A methionine on a loop, beside a patch of strands bearing valine, phenylalanine, histidine and another methionine, marks this site on an XVIPCD domain-containing protein from Xanthomonadaceae. The binder is a helical minibinder of 78 residues. All structures and binding outcomes here are computed, not measured.

Target sequence: MPGREHPLFEQAMRGLDKLGPEAGGYRNDDEKERIAGALALSAQESTPPLKEIHDVVASKVNGNLFAVWTNPGNNMDMMHTNVDKAQAVNQPLPDSLARLDVAAQNNAQQQDQDQQQAQNRNASAARMA

Starting binder: NLSSARRVKFSNSIVFDIFQFLKNYFPGQDVKDITDEQLEEVLNSGLFELFVKKLNKKFKLNYSEKDVEVFLLREFSQ

Here is the predicted structure of the unmutated complex.
Amino acid sequence: MPGREHPLFEQAMRGLDKLGPEAGGYRNDDEKERIAGALALSAQESTPPLKEIHDVVASKVNGNLFAVWTNPGNNMDMMHTNVDKAQAVNQPLPDSLARLDVAAQNNAQQQDQDQQQAQNRNASAARMA
Amino acid sequence: NLSSARRVKFSNSIVFDIFQFLKNYFPGQDVKDITDEQLEEVLNSGLFELFVKKLNKKFKLNYSEKDVEVFLLREFSQ
Repeated sequence: MPGREHPLFEQAMRGLDKLGPEAGGYRNDDEKERIAGALALSAQESTPPLKEIHDVVASKVNGNLFAVWTNPGNNMDMMHTNVDKAQAVNQPLPDSLARLDVAAQNNAQQQDQDQQQAQNRNASAARMA
Repeated sequence: NLSSARRVKFSNSIVFDIFQFLKNYFPGQDVKDITDEQLEEVLNSGLFELFVKKLNKKFKLNYSEKDVEVFLLREFSQ
């Protein structure tokens, strides 16, 4: 299935493996994959998006799971996103992976637009000088 | 029981990192305005445990989660 090789999905899967089935809220591999897909999608759709998932942790008091990005330049600087275990386990994996791919395409298009705007500004500055 | 917990005097660098963790957890909110309910959420989030592990690794220390929790509860009880 396309999208299973997406870095965020693989990183979420590793985080859920480390966390374990009790804290992670999964009873089997299918549920684990659905939760990993939901975490990866939530990370990609965050503002700003999480570029990587370094850890997955669970709330001690409710059903929240957190995907955590840690700044490689400052290990104390963390960003996070969350999903609810009960919702995540019922989120179909193909839907999550398809949406994850769409989000990646949109980010690439935005970078191209930003690069063009910088080039246009430089050309305008040269004309005014 | 806060009276039975070990009281730790944290360096200024450690205190700075503790408050930066709260700031990153509640972006767009002044740390001074964090409510008792929000503080309880942070202390039970799982991110707090991860933060304390990273704090200990950075400063080569072995503080417990309780040590940092006691500090935070005292700071916000005023």

At the start, the binder's third helix lays L47 and L50 on the target's strands, while its F51, K54, L55 and K58 gather around the loop methionine, M76. Each step mutates the parent sequence, the best design so far, and is compared with it.

## Step 1: N44D

In this binder, N44D is predicted to reduce binding. Both residues, in the second helix, form a backbone-to-backbone hydrogen bond with target K60 and rest against target V61. The unchanged contacts do not explain the loss, though a charge beside a valine may be unwelcome. N44 stays.

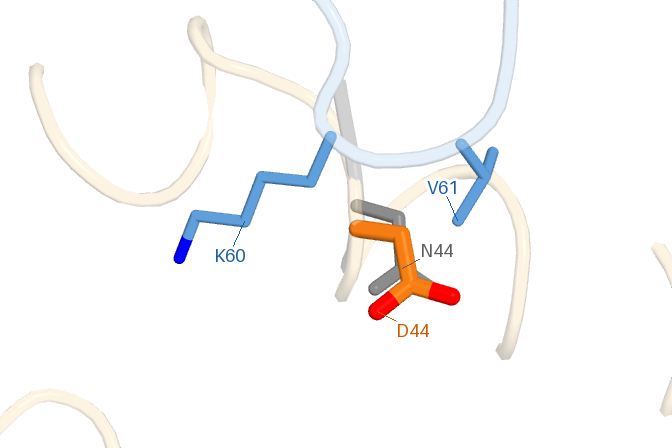
N44D near target K60 and V61, with the old side chain gray, the new one orange and target residues blue. Here and below, any dashes link polar atoms that lie close in one sampled model; the text goes by what most predictions agree on, which may be fewer bonds.

## Step 2: E65W

The E65W variant's modelled grip on the target is about the same as before. The fourth helix loses its salt bridge to target K60, and tryptophan finds no lasting partner. Binder E49 pairs with K60 instead, which may compensate. The mutation is not kept.

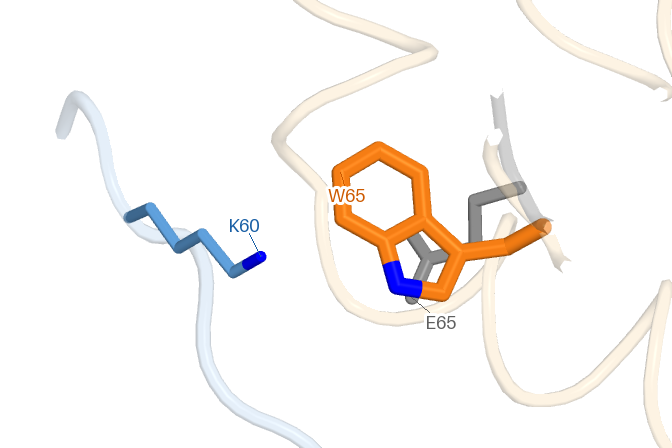
E65W with target K60.

## Step 3: K54H

Provided K54H is present, the binder's hold on the target is expected to tighten. The third-helix lysine hydrogen bonds to target N75 and lies against M76 and M78. Histidine gives up M76 but nestles against T70, N75 and M78, with hydrogen bonds to N75 involving the backbone on each side. A compact polar ring plausibly fits this junction of strand and loop better than a long, flexible cation. K54H enters the parent sequence.

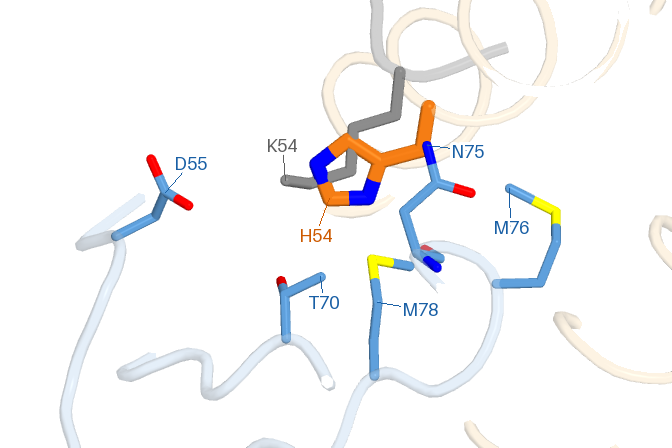
K54H among target D55, T70, N75, M76 and M78.

## Step 4: Y25W/S45T

Y25W/S45T: a much worse binder, by prediction. In the first helix, tryptophan keeps tyrosine's contact with target F66 and adds H80. In the second, threonine touches target S59 and F66 but loses serine's backbone hydrogen bond to S59, while binder G46 gains one with target A58. Extra bulk around F66 may shift the binder's seating, but neither mutation can be blamed individually. Both are dropped.

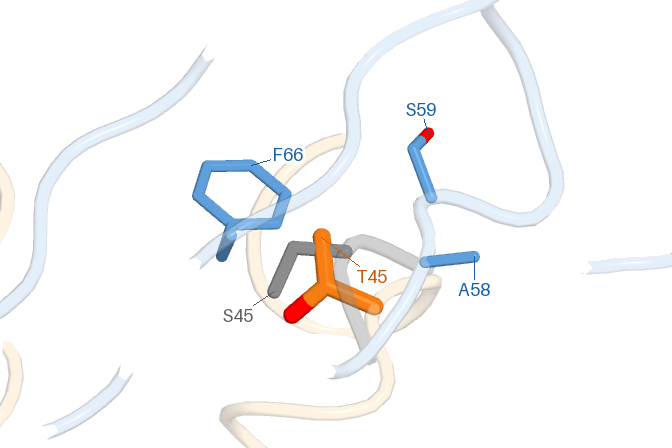
S45T beside target A58, S59 and F66.

## Step 5: Y25F

In this binder, Y25F lowers the computed affinity. Tyrosine leans on target F66, whereas phenylalanine has no persistent target contact here. The missing hydroxyl may help position the ring, although it shows no hydrogen bond to the target. Y25 remains.

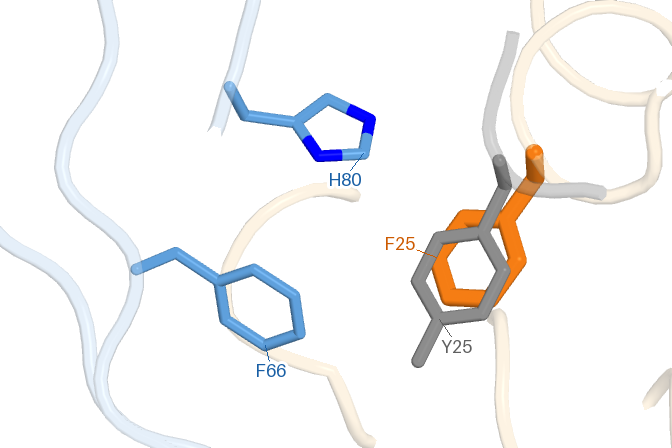
Y25F with target F66 and H80.

## Step 6: L55E

The L55E variant's predicted grip is far looser than before. The third-helix leucine sits against target M76, which glutamate only grazes. Binder K58 also loses M76, and binder F51 loses target M78. A carboxylate probably disrupts the nonpolar cradle around the methionine. L55 is retained.

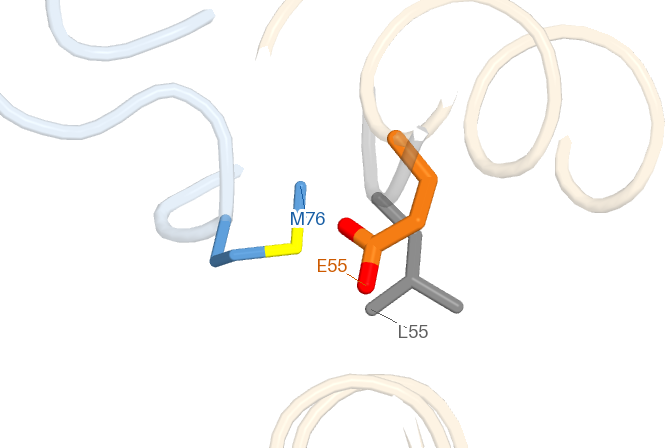
L55E next to target M76.

## Step 7: D17L/F21Q

With D17L/F21Q in the first helix, the binder's hold is expected to stay about level. Leucine touches target M76, as aspartate does. Glutamine only brushes target M76 and M78, where phenylalanine rests on M78, and binder E41 gains a hydrogen bond to target N62. Either these positions are tolerant or the effects cancel. The parent sequence is unchanged.

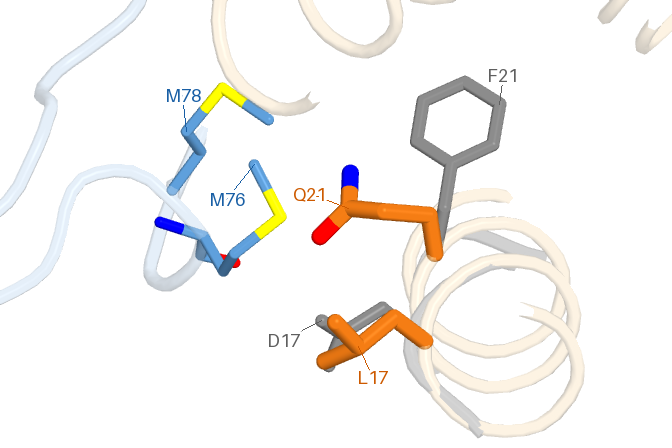
D17L/F21Q near target M76 and M78.

## Step 8: D30P/K58Y

D30P/K58Y: a better binder in the model. Position 30 lies in a binder loop, with no sustained target contact either way. In the third helix, lysine touches target M76, while tyrosine covers both N75 and M76, although binder F21 and F51 lose target M78. An aromatic face suits a methionine, and proline may stiffen its loop, but their contributions cannot be separated. Both join K54H in the parent sequence.

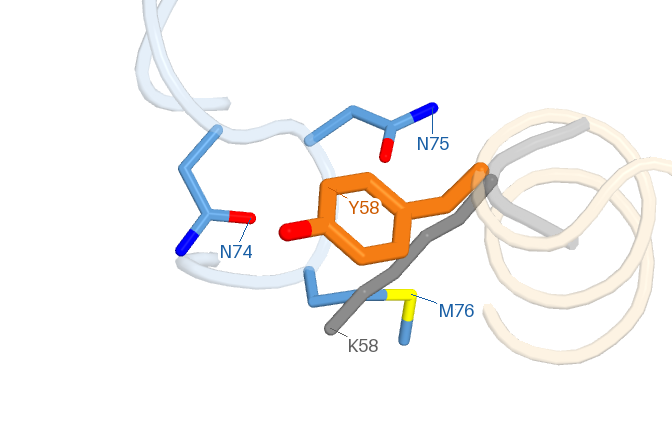
K58Y beside target N74, N75 and M76.

## Step 9: Y25F/H54R

In this binder, Y25F/H54R sharply reduces predicted binding. Phenylalanine keeps target F66 and adds H80. Arginine preserves histidine's contacts with target T70, N75 and M78, adding a salt bridge to D55 and a hydrogen bond to T70, while binder Y58 loses N75. The new polar contacts do not rescue the pair, which is discarded.

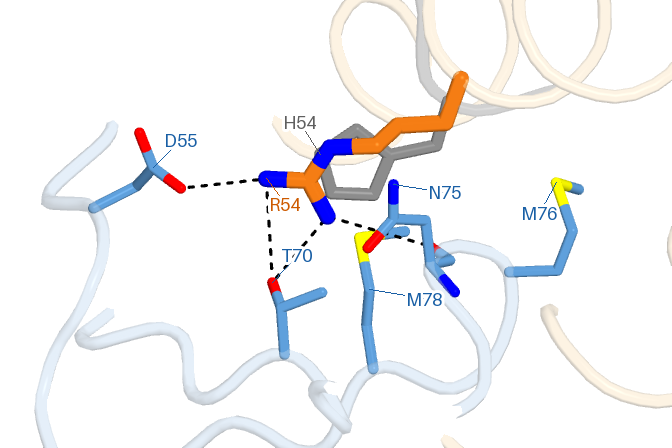
H54R among target D55, T70, N75, M76 and M78.

## Step 10: H54R

The H54R variant's computed grip is far looser than the parent sequence's. Arginine again bonds to target D55, T70 and the N75 backbone, but no longer lies snugly against N75, and binder Y25 loses target F66. This mutation alone is enough for a large loss. As with lysine, the cost of confining and desolvating a long charged chain may outweigh its bonds. H54 stays.

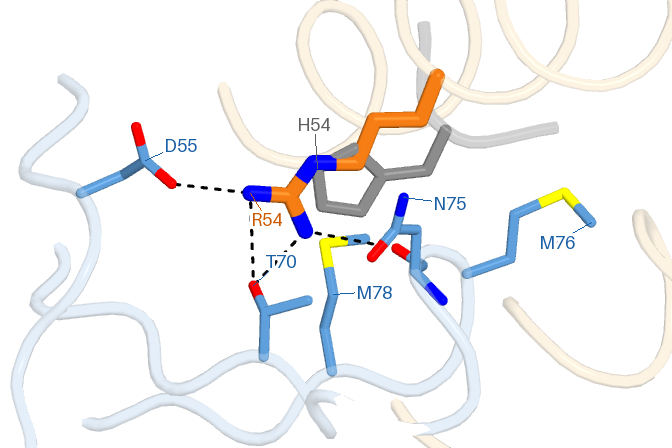
H54R with target D55, T70, N75, M76 and M78.

## Step 11: Q20R

Provided Q20R is present, the binder's hold is predicted to remain much the same. The first-helix glutamine has no regular target partner, and arginine merely skims target M76 and D77. The position seems peripheral, and Q20 is kept.

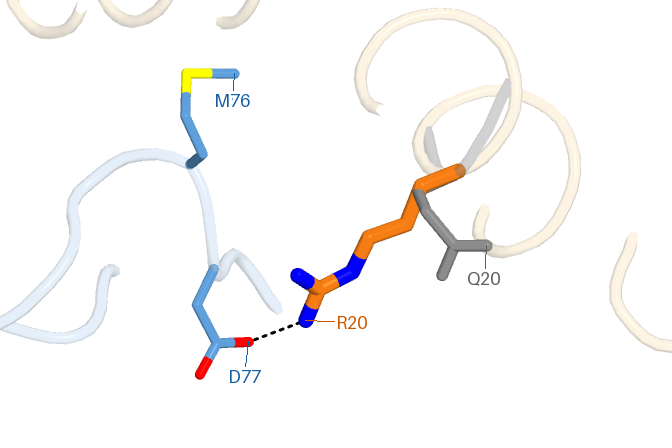
Q20R near target M76 and D77.

## Step 12: L47I/H54R

L47I/H54R: a worse binder, as modelled. Leucine 47 touches target V57, F66 and H80; isoleucine trades V57 for V68 and M78. Arginine bonds to target D55 and T70 but loses histidine's contact with M78. The loss is smaller than with H54R alone, perhaps because the first helix resettles, with binder F21 reaching target M78 and binder N24 bonding to D77. Neither mutation is kept.

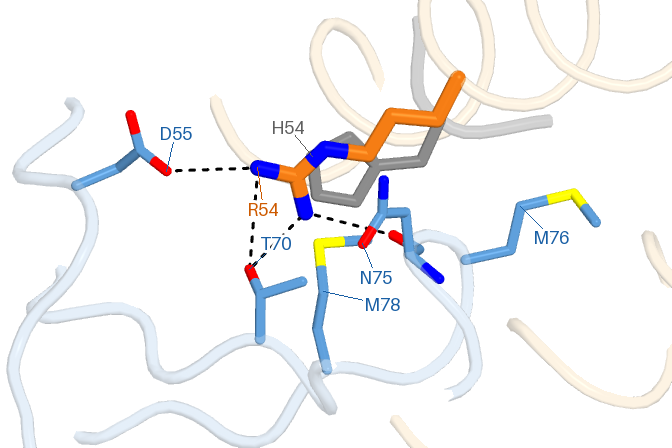
H54R surrounded by target D55, T70, N75, M76 and M78.

## Step 13: Q20R/L47I

In this binder, Q20R/L47I is expected to weaken binding. Position 20 has no stable target contact with either residue. Isoleucine keeps target F66 and H80 but loses V57, and binder Y25 moves from F66 to H80. Since Q20R alone is roughly neutral, L47I is the likelier cause. The pair is set aside.

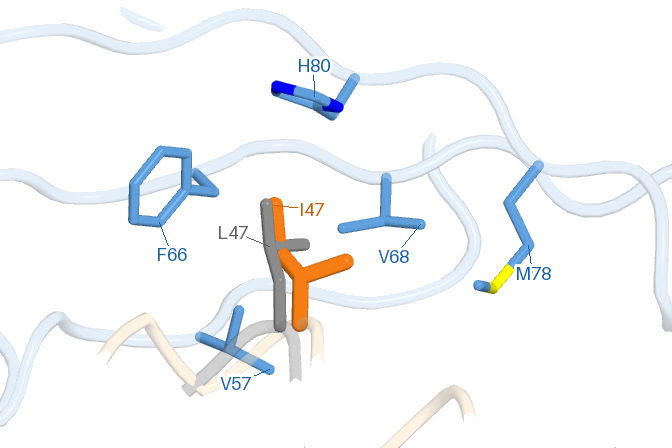
L47I over target V57, F66, V68, M78 and H80.

## Step 14: L47I

The L47I variant's predicted grip is much looser than before. Isoleucine exchanges target V57 for V68, and binder Y25 again leaves F66 for H80. Binder F21 and F51 regain target M78 to no avail. The two isomers are equally large, so shape probably matters: branching next to the backbone may keep isoleucine from reaching V57. L47 stays.

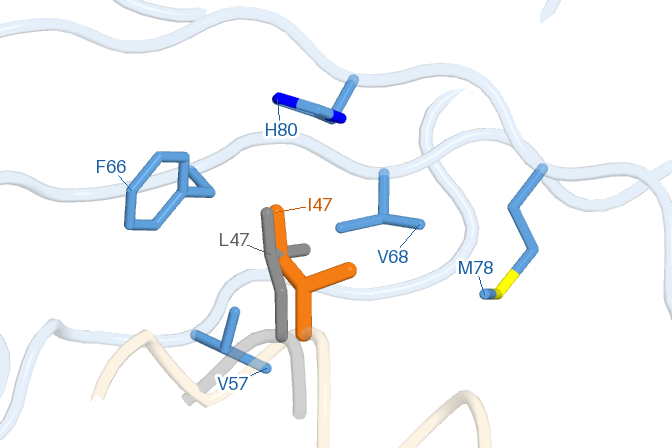
L47I with target V57, F66, V68, M78 and H80.

## Step 15: L47I/E69M

Provided L47I/E69M is present, the modelled hold loosens greatly. Position 69, in the fourth helix, makes no lasting target contact as glutamate or methionine. Isoleucine once more misses target V57, and binder Y25 loses target F66. The result resembles L47I alone, and both mutations are dropped.

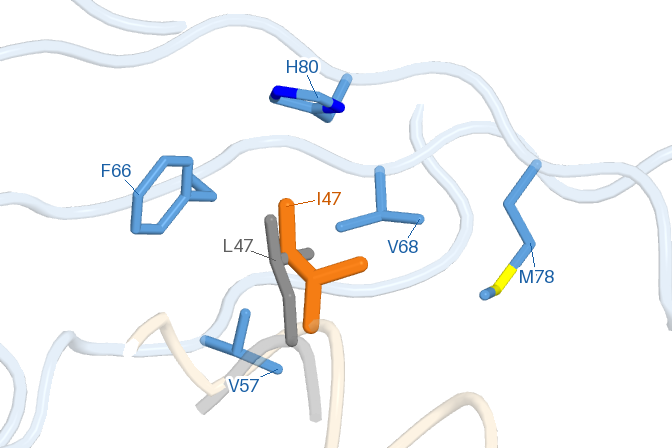
L47I facing target V57, F66, V68, M78 and H80.

## Step 16: Y25F

Y25F: a worse predicted binder, now tested alongside P30, H54 and Y58. This time phenylalanine keeps tyrosine's contact with target F66, and binder E41 gains a hydrogen bond to target N62. Losing F66 therefore cannot be the general explanation, and the contacts leave the preference for tyrosine unresolved. Y25 is retained.

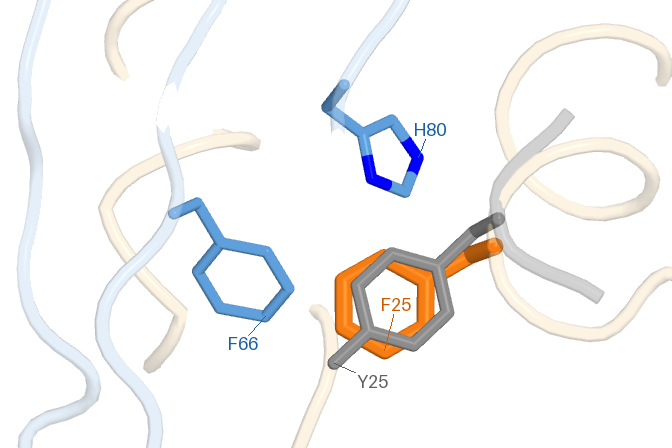
Y25F beside target F66 and H80.

## The resulting design

The best design carries D30P, K54H and K58Y. It is predicted to bind far better than the starting binder, with a confidently modelled interface.

Final binder: NLSSARRVKFSNSIVFDIFQFLKNYFPGQPVKDITDEQLEEVLNSGLFELFVKHLNKYFKLNYSEKDVEVFLLREFSQ

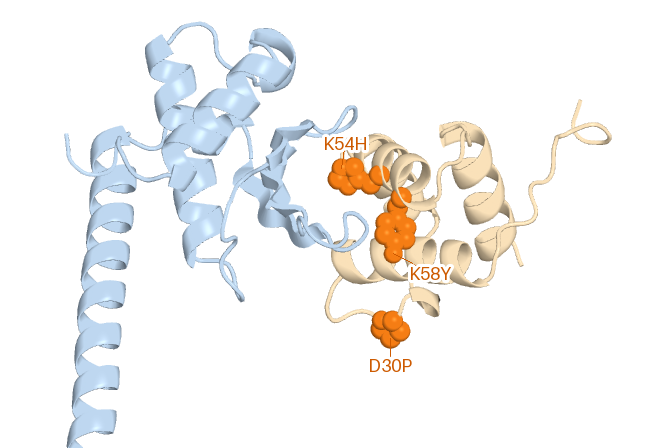
The final complex, with the target pale blue, the binder pale orange and side chains that differ from the start as orange spheres.

## What this target wants

The predictions favor a binder whose third helix spans the target's strands and the M76 loop. Over the strands, they favor leucine at binder position 47, reaching target V57, F66 and H80, with tyrosine at 25 beside F66. Binder L50, never varied, covers target D55, V68 and M78.

At the loop, they favor histidine at binder position 54, against target T70, N75 and M78, and a nonpolar cradle for M76 made of binder F51, L55 and Y58, the last supported only together with P30. At the other edge, neutral N44 is preferred, and it and S45 make backbone hydrogen bonds with target K60 and S59. Binder E49 supplies a salt bridge to K60.

The predictions argue against acidic residues at binder positions 44 and 55, long cations at 54, isoleucine at 47, phenylalanine at 25 and the Y25W/S45T pair. Fit appears to count for more than added contacts: even a new salt bridge can accompany much weaker predicted binding.